# A nanobody against a bacterial 8-oxo-dGTP diphosphatase

The starting design is a nanobody that rests all three CDR loops on a bacterial 8-oxo-dGTP diphosphatase. CDR2 lies against a glutamate-rich helix and a nearby loop, while CDR1 and CDR3 bring aromatic and charged side chains to the adjoining surface. Nothing here has been measured: every structure and effect on binding is a computed prediction.

Target: MEPIKVTAAIIIKNGKVFIAQRSKDDELSGKWEFPGGKIESGETPQQCLKRELFEEFGIETKILDYFGESIFDYGNKPIHLLSYFAEHLSGELILQVHQNYKWIESGELDKIDWAAADIELAEQLKQRLTK

Starting nanobody: QVQLVESGGGLVQPGGSLRLSCAASGFAFNFYGMNWVRQPPGKGLEWVSDISKHGRDDTYVDSVEGRFTIIRDNDKKMVYLQMTSLKTEDTAVYYCAKDDRFGGGGPFDHEGQGTQVTVSS

Numbering runs sequentially along each chain, not by an antibody scheme. Each variant is compared with its parent, the best design so far.

## Round 1: Phe31→Leu, Gly103→Thr, Gly104→Gln

Phe31 in CDR1 packs against target Glu55, Gln96 and Val97, and both CDR3 glycines graze the surface around target Tyr74. Predicted affinity is much lower, and the variant cannot be placed reliably. Lost aromatic packing or a crowded loop could be responsible.

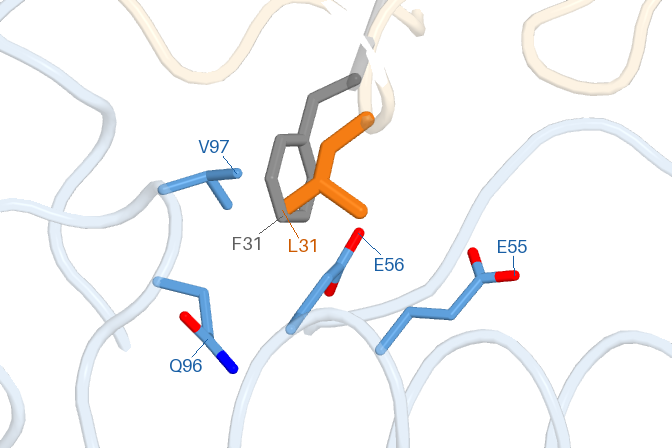
Binder Phe31→Leu, old side chain gray and new orange, with target Glu55, Gln96 and Val97 in blue. Throughout, dashed lines are the polar contacts of just the one model drawn; some don't hold up in repeat predictions, and the text doesn't count them.

## Round 2: Arg101→Met

In CDR3, Arg101 forms salt bridges with target Asp26, Glu33 and Glu56, close to the target's own Arg22. Predicted affinity is essentially unchanged, and the parent stays. Methionine lies against target Glu56, Val97 and His98; that packing, with less charge repulsion, may offset the lost bridges.

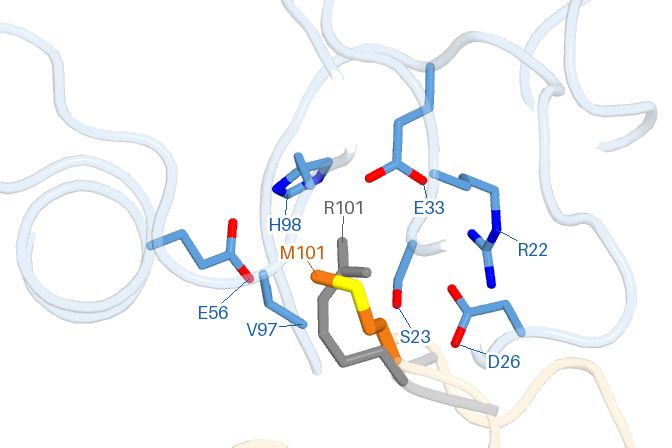
Binder Arg101→Met among target Arg22, Asp26, Glu33, Glu56, Val97 and His98.

## Round 3: Ser52→Lys

Ser52 in CDR2 sits against target Glu40. The variant is predicted to bind more weakly, and its pose is uncertain. Lysine complements the charge but may be too long for the space.

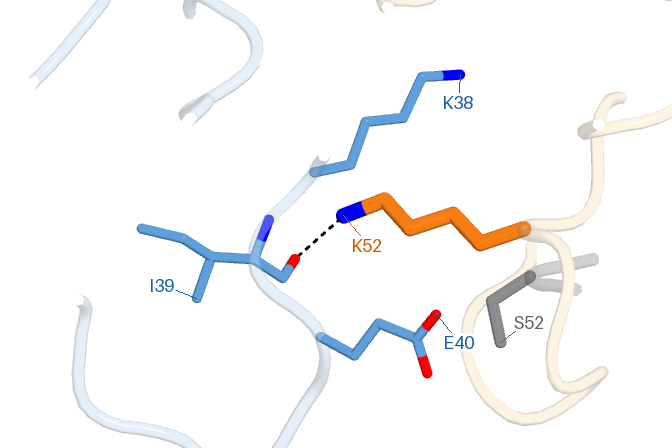
Binder Ser52→Lys beside target Lys38, Ile39 and Glu40.

## Round 4: Lys53→Tyr, Asp57→Thr, Pro107→Gln

In CDR2, Lys53 pairs with target Glu52 and Glu55, and Asp57 hydrogen-bonds to target Ser41. CDR3's Pro107 touches target Asn76. Together the substitutions give much lower predicted affinity and no dependable pose. Lost salt bridges are a plausible cause, though the effects cannot be separated.

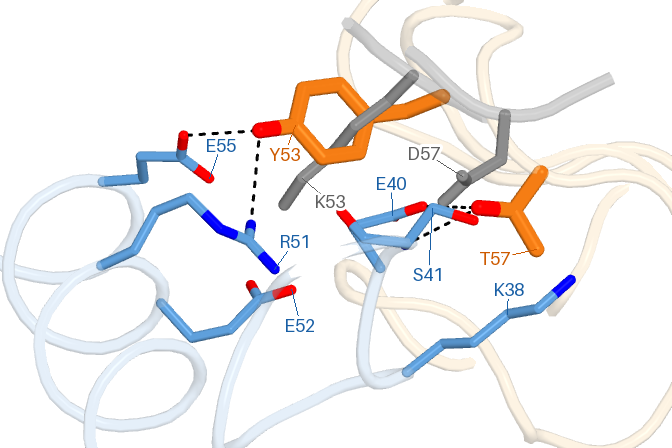
Binder Lys53→Tyr and Asp57→Thr with target Glu40, Ser41, Glu52 and Glu55.

## Round 5: His54→Trp

Binder His54 hydrogen-bonds to target Glu40 and Glu55 and leans on Arg51. With tryptophan, the nanobody is predicted to bind far more weakly. No convincing complex emerges, perhaps because the larger ring cannot fit this polar site.

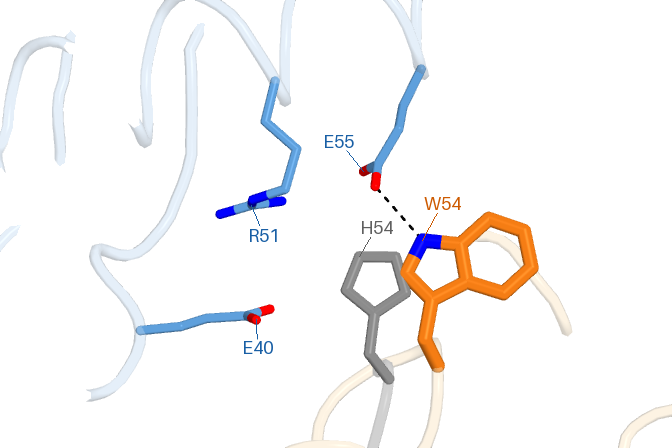
Binder His54→Trp near target Glu40, Arg51 and Glu55.

## Round 6: Gly106→Thr

Gly106 in CDR3 has no lasting contact with the target. Predicted affinity is higher, and this variant becomes the parent. Threonine only brushes target Asn76, while binder His54 loses its Glu40 hydrogen bond and Arg51 packing, so the contacts do not explain the gain.

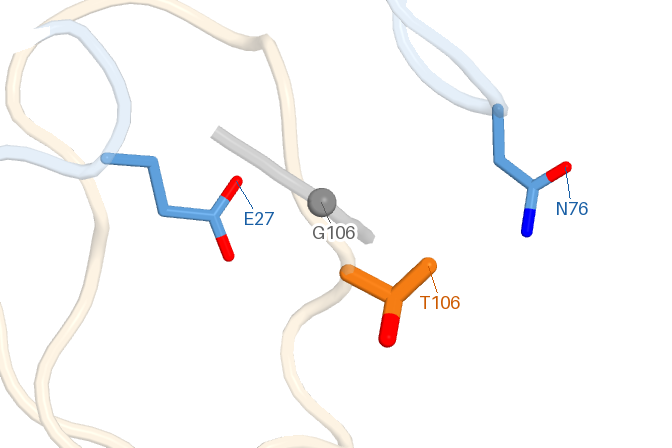
Binder Gly106→Thr with target Glu27 and Asn76.

## Round 7: Phe108→Trp

Phe108, late in CDR3, does not steadily touch the target. The substitution leaves predicted affinity about level and is not kept. Tryptophan finds no partner either, which probably explains the indifference.

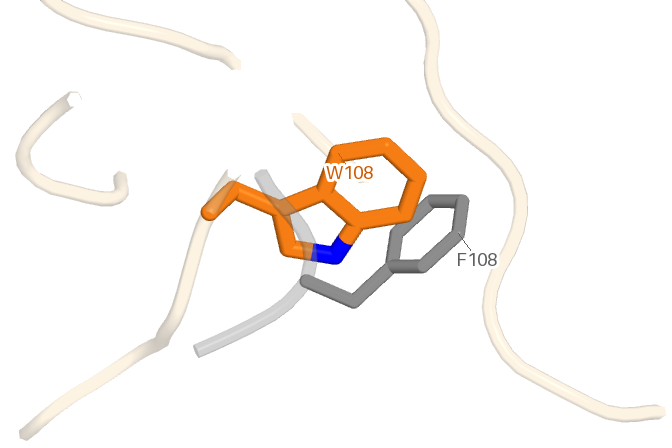
Binder Phe108→Trp, the parent laid onto the new pose, with no target residue close enough to draw.

## Round 8: Gly26→Arg, Phe31→Asn, Lys53→Arg

Gly26 in CDR1 skims target Lys24 and Asp25. Binder Phe31 packs around target Val97, and binder Lys53 bridges the helix glutamates. This combination is predicted to bind much more weakly and has no clear pose. Arginine preserves the charge at 53, so its shape or either CDR1 change may be at fault.

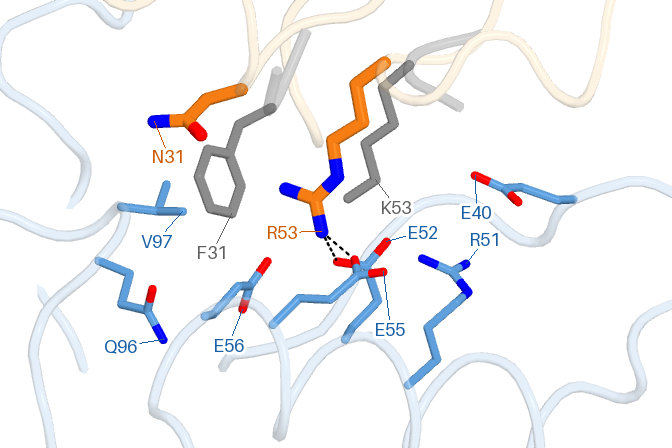
Binder Lys53→Arg and Phe31→Asn with target Glu52, Glu55, Gln96 and Val97.

## Round 9: Lys53→Trp

Here binder Lys53, the partner of target Glu52 and Glu55, changes alone. Predicted affinity is far lower, and the placement is unresolved. A bulky neutral ring presumably cannot replace a positive charge between two carboxylates.

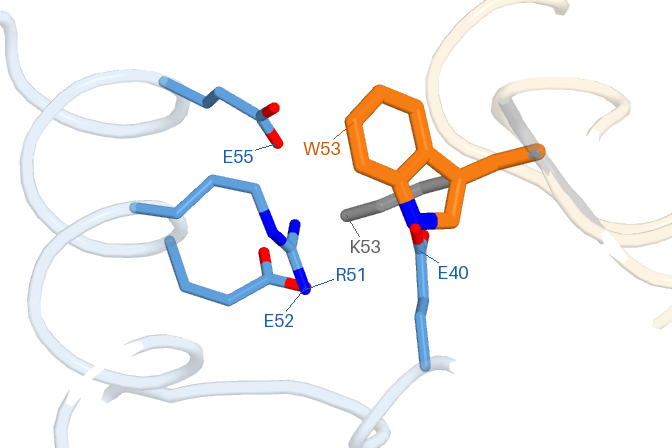
Binder Lys53→Trp laid onto the parent's pose, beside target Glu52 and Glu55.

## Round 10: Arg56→Thr, Phe102→Pro, Phe108→Trp

Arg56 in CDR2 pairs with target Glu40 and Glu43 but approaches the like-charged Arg51. CDR3's Phe102 contacts target Val6, Arg22, Glu33 and Gly37, while binder Phe108 remains unengaged. The variant is predicted to bind much more tightly, and all three substitutions carry forward.

The nanobody shifts. Its Thr56 hydrogen-bonds to target Glu40 and the Ser41 backbone, Pro102 settles on target Val97 and His98, and Trp108 meets target Lys77. The framework joins in, with Asn35 bonding to target Lys77 and Trp47 covering target Met1 and Ile4, although binder Asp57 loses its bonds to Ser41. Smaller side chains at 56 and 102 may permit this seating, but no single substitution can take the credit.

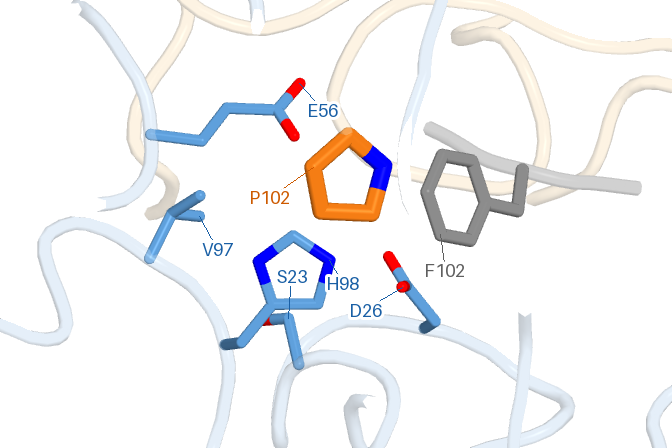
Binder Phe102→Pro, the parent laid onto the new pose, with target Val97 and His98.

## Round 11: Lys53→His

In the new parent, Lys53 still bridges target Glu52 and Glu55. Histidine gives much lower predicted affinity, without a trustworthy pose. Shorter and mostly neutral, it probably cannot maintain those bridges.

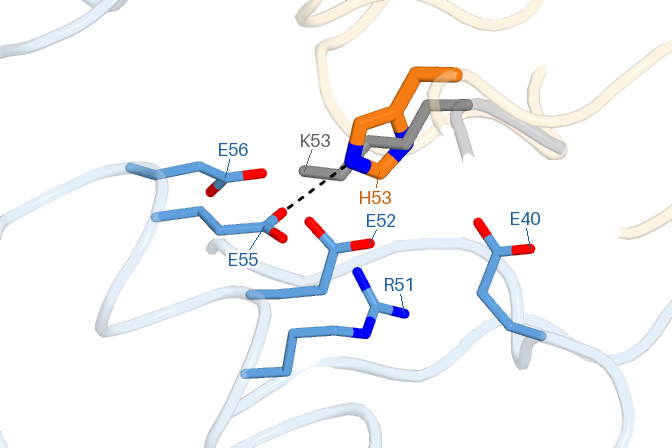
Binder Lys53→His near target Glu52, Glu55 and Glu56.

## Round 12: Asp50→Tyr

Asp50, at the base of CDR2, forms salt bridges with target Lys38 and Lys77. Predicted affinity is sharply lower. Tyrosine scarcely reaches Lys38, and binder Asn35 and Trp47 lose the contacts gained in round 10. The negative charge likely anchors this face, though added bulk may also disturb it.

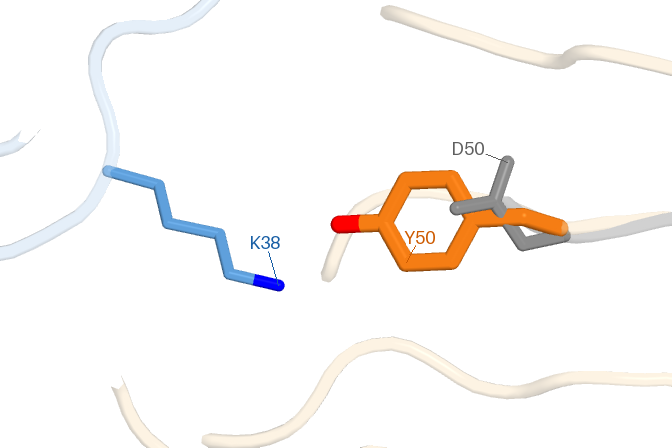
Binder Asp50→Tyr, the parent laid onto the new pose, with target Lys38.

## Round 13: Arg101→Phe, Thr106→Gly, Trp108→Phe

Binder Arg101 now pairs with target Glu33 and bonds to the Phe34 backbone. Binder Thr106 rests on target Tyr74 and Ile79, and Trp108 on target Lys77. The result is predicted to bind far more weakly. The new Phe101 and Gly106 make only glancing contacts, and Phe108 meets target Asn76. Losing arginine's polar interactions may matter, but this round does not isolate it.

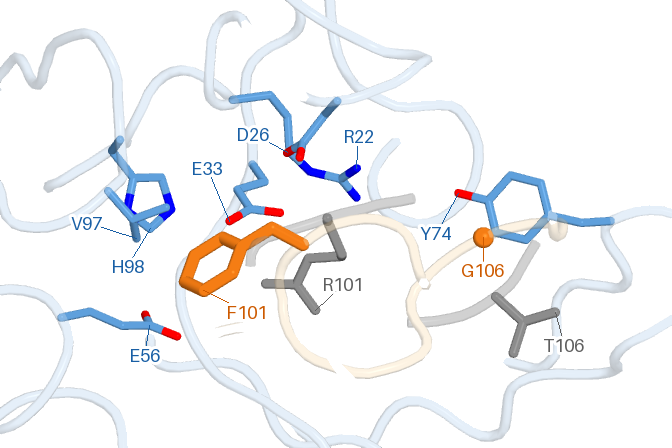
Binder Arg101→Phe and Thr106→Gly with target Arg22, Glu33, Tyr74 and His98.

## Round 14: Thr106→Gly

This time only binder Thr106, lying against target Tyr74 and Ile79, changes. Predicted affinity is higher, making this the parent. The glycine backbone hydrogen-bonds to target Lys77. Binder Val2, Thr59 and Arg101 gain bonds to target Asp25, Lys38 and Thr7 respectively, while CDR1 sheds some contacts.

Since threonine is favored in round 6, the preference seems to depend on the surrounding loop and pose. The loss in round 13 probably involves its other substitutions.

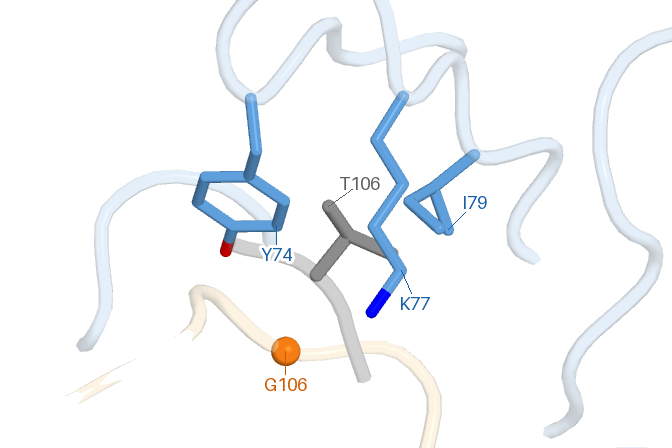
Binder Thr106→Gly beside target Tyr74, Lys77 and Ile79.

## Round 15: Tyr32→Ile

Tyr32 in CDR1 packs against target Val97. The variant is predicted to bind more weakly and is set aside. Isoleucine keeps that contact, and binder Val2 loses its bond to target Asp25, but other interactions appear, leaving no clear explanation.

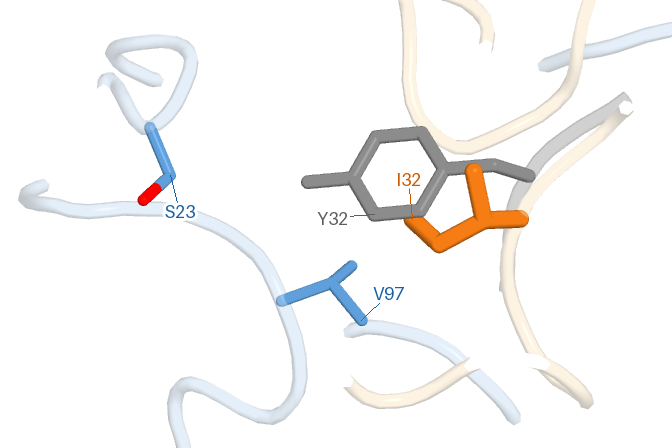
Binder Tyr32→Ile with target Ser23 and Val97.

## The best design and what the target favors

The round 14 variant ranks highest. It differs from the start by Arg56→Thr, Phe102→Pro and Phe108→Trp, has a confidently modelled interface, and is predicted to bind much more tightly.

Final nanobody: QVQLVESGGGLVQPGGSLRLSCAASGFAFNFYGMNWVRQPPGKGLEWVSDISKHGTDDTYVDSVEGRFTIIRDNDKKMVYLQMTSLKTEDTAVYYCAKDDRPGGGGPWDHEGQGTQVTVSS

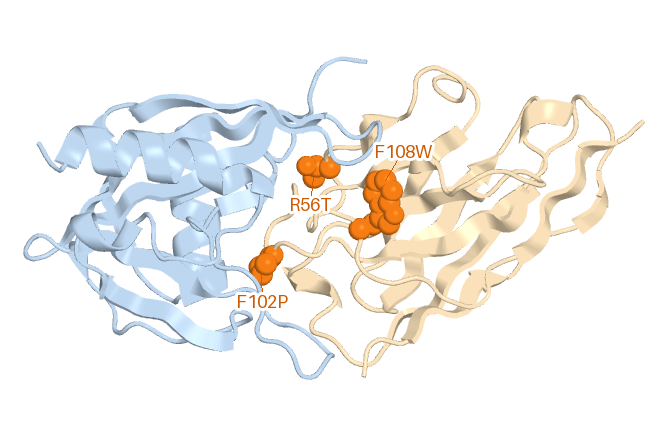
The final complex, target pale blue and binder pale orange, with side chains that differ from the start as orange spheres.

The predictions favor two charged anchors on the binder: Lys53 facing target Glu52 and Glu55, and Asp50 between target Lys38 and Lys77. Around target Glu40 they favor modestly sized hydrogen-bonding residues, the binder's Ser52, His54 and Thr56. Target Val97 is covered by the rings of binder Phe31, Tyr32 and Pro102.

Thr56, Pro102 and Trp108 are supported only as a set, and Trp108 has no steady contact in the final complex. In that pose, the predictions prefer glycine at binder position 106 and place Arg101 against target Glu33, although methionine is tolerated there in the starting design. They disfavor neutral rings at either anchor, larger side chains at 52 or 54, and isoleucine in place of Tyr32.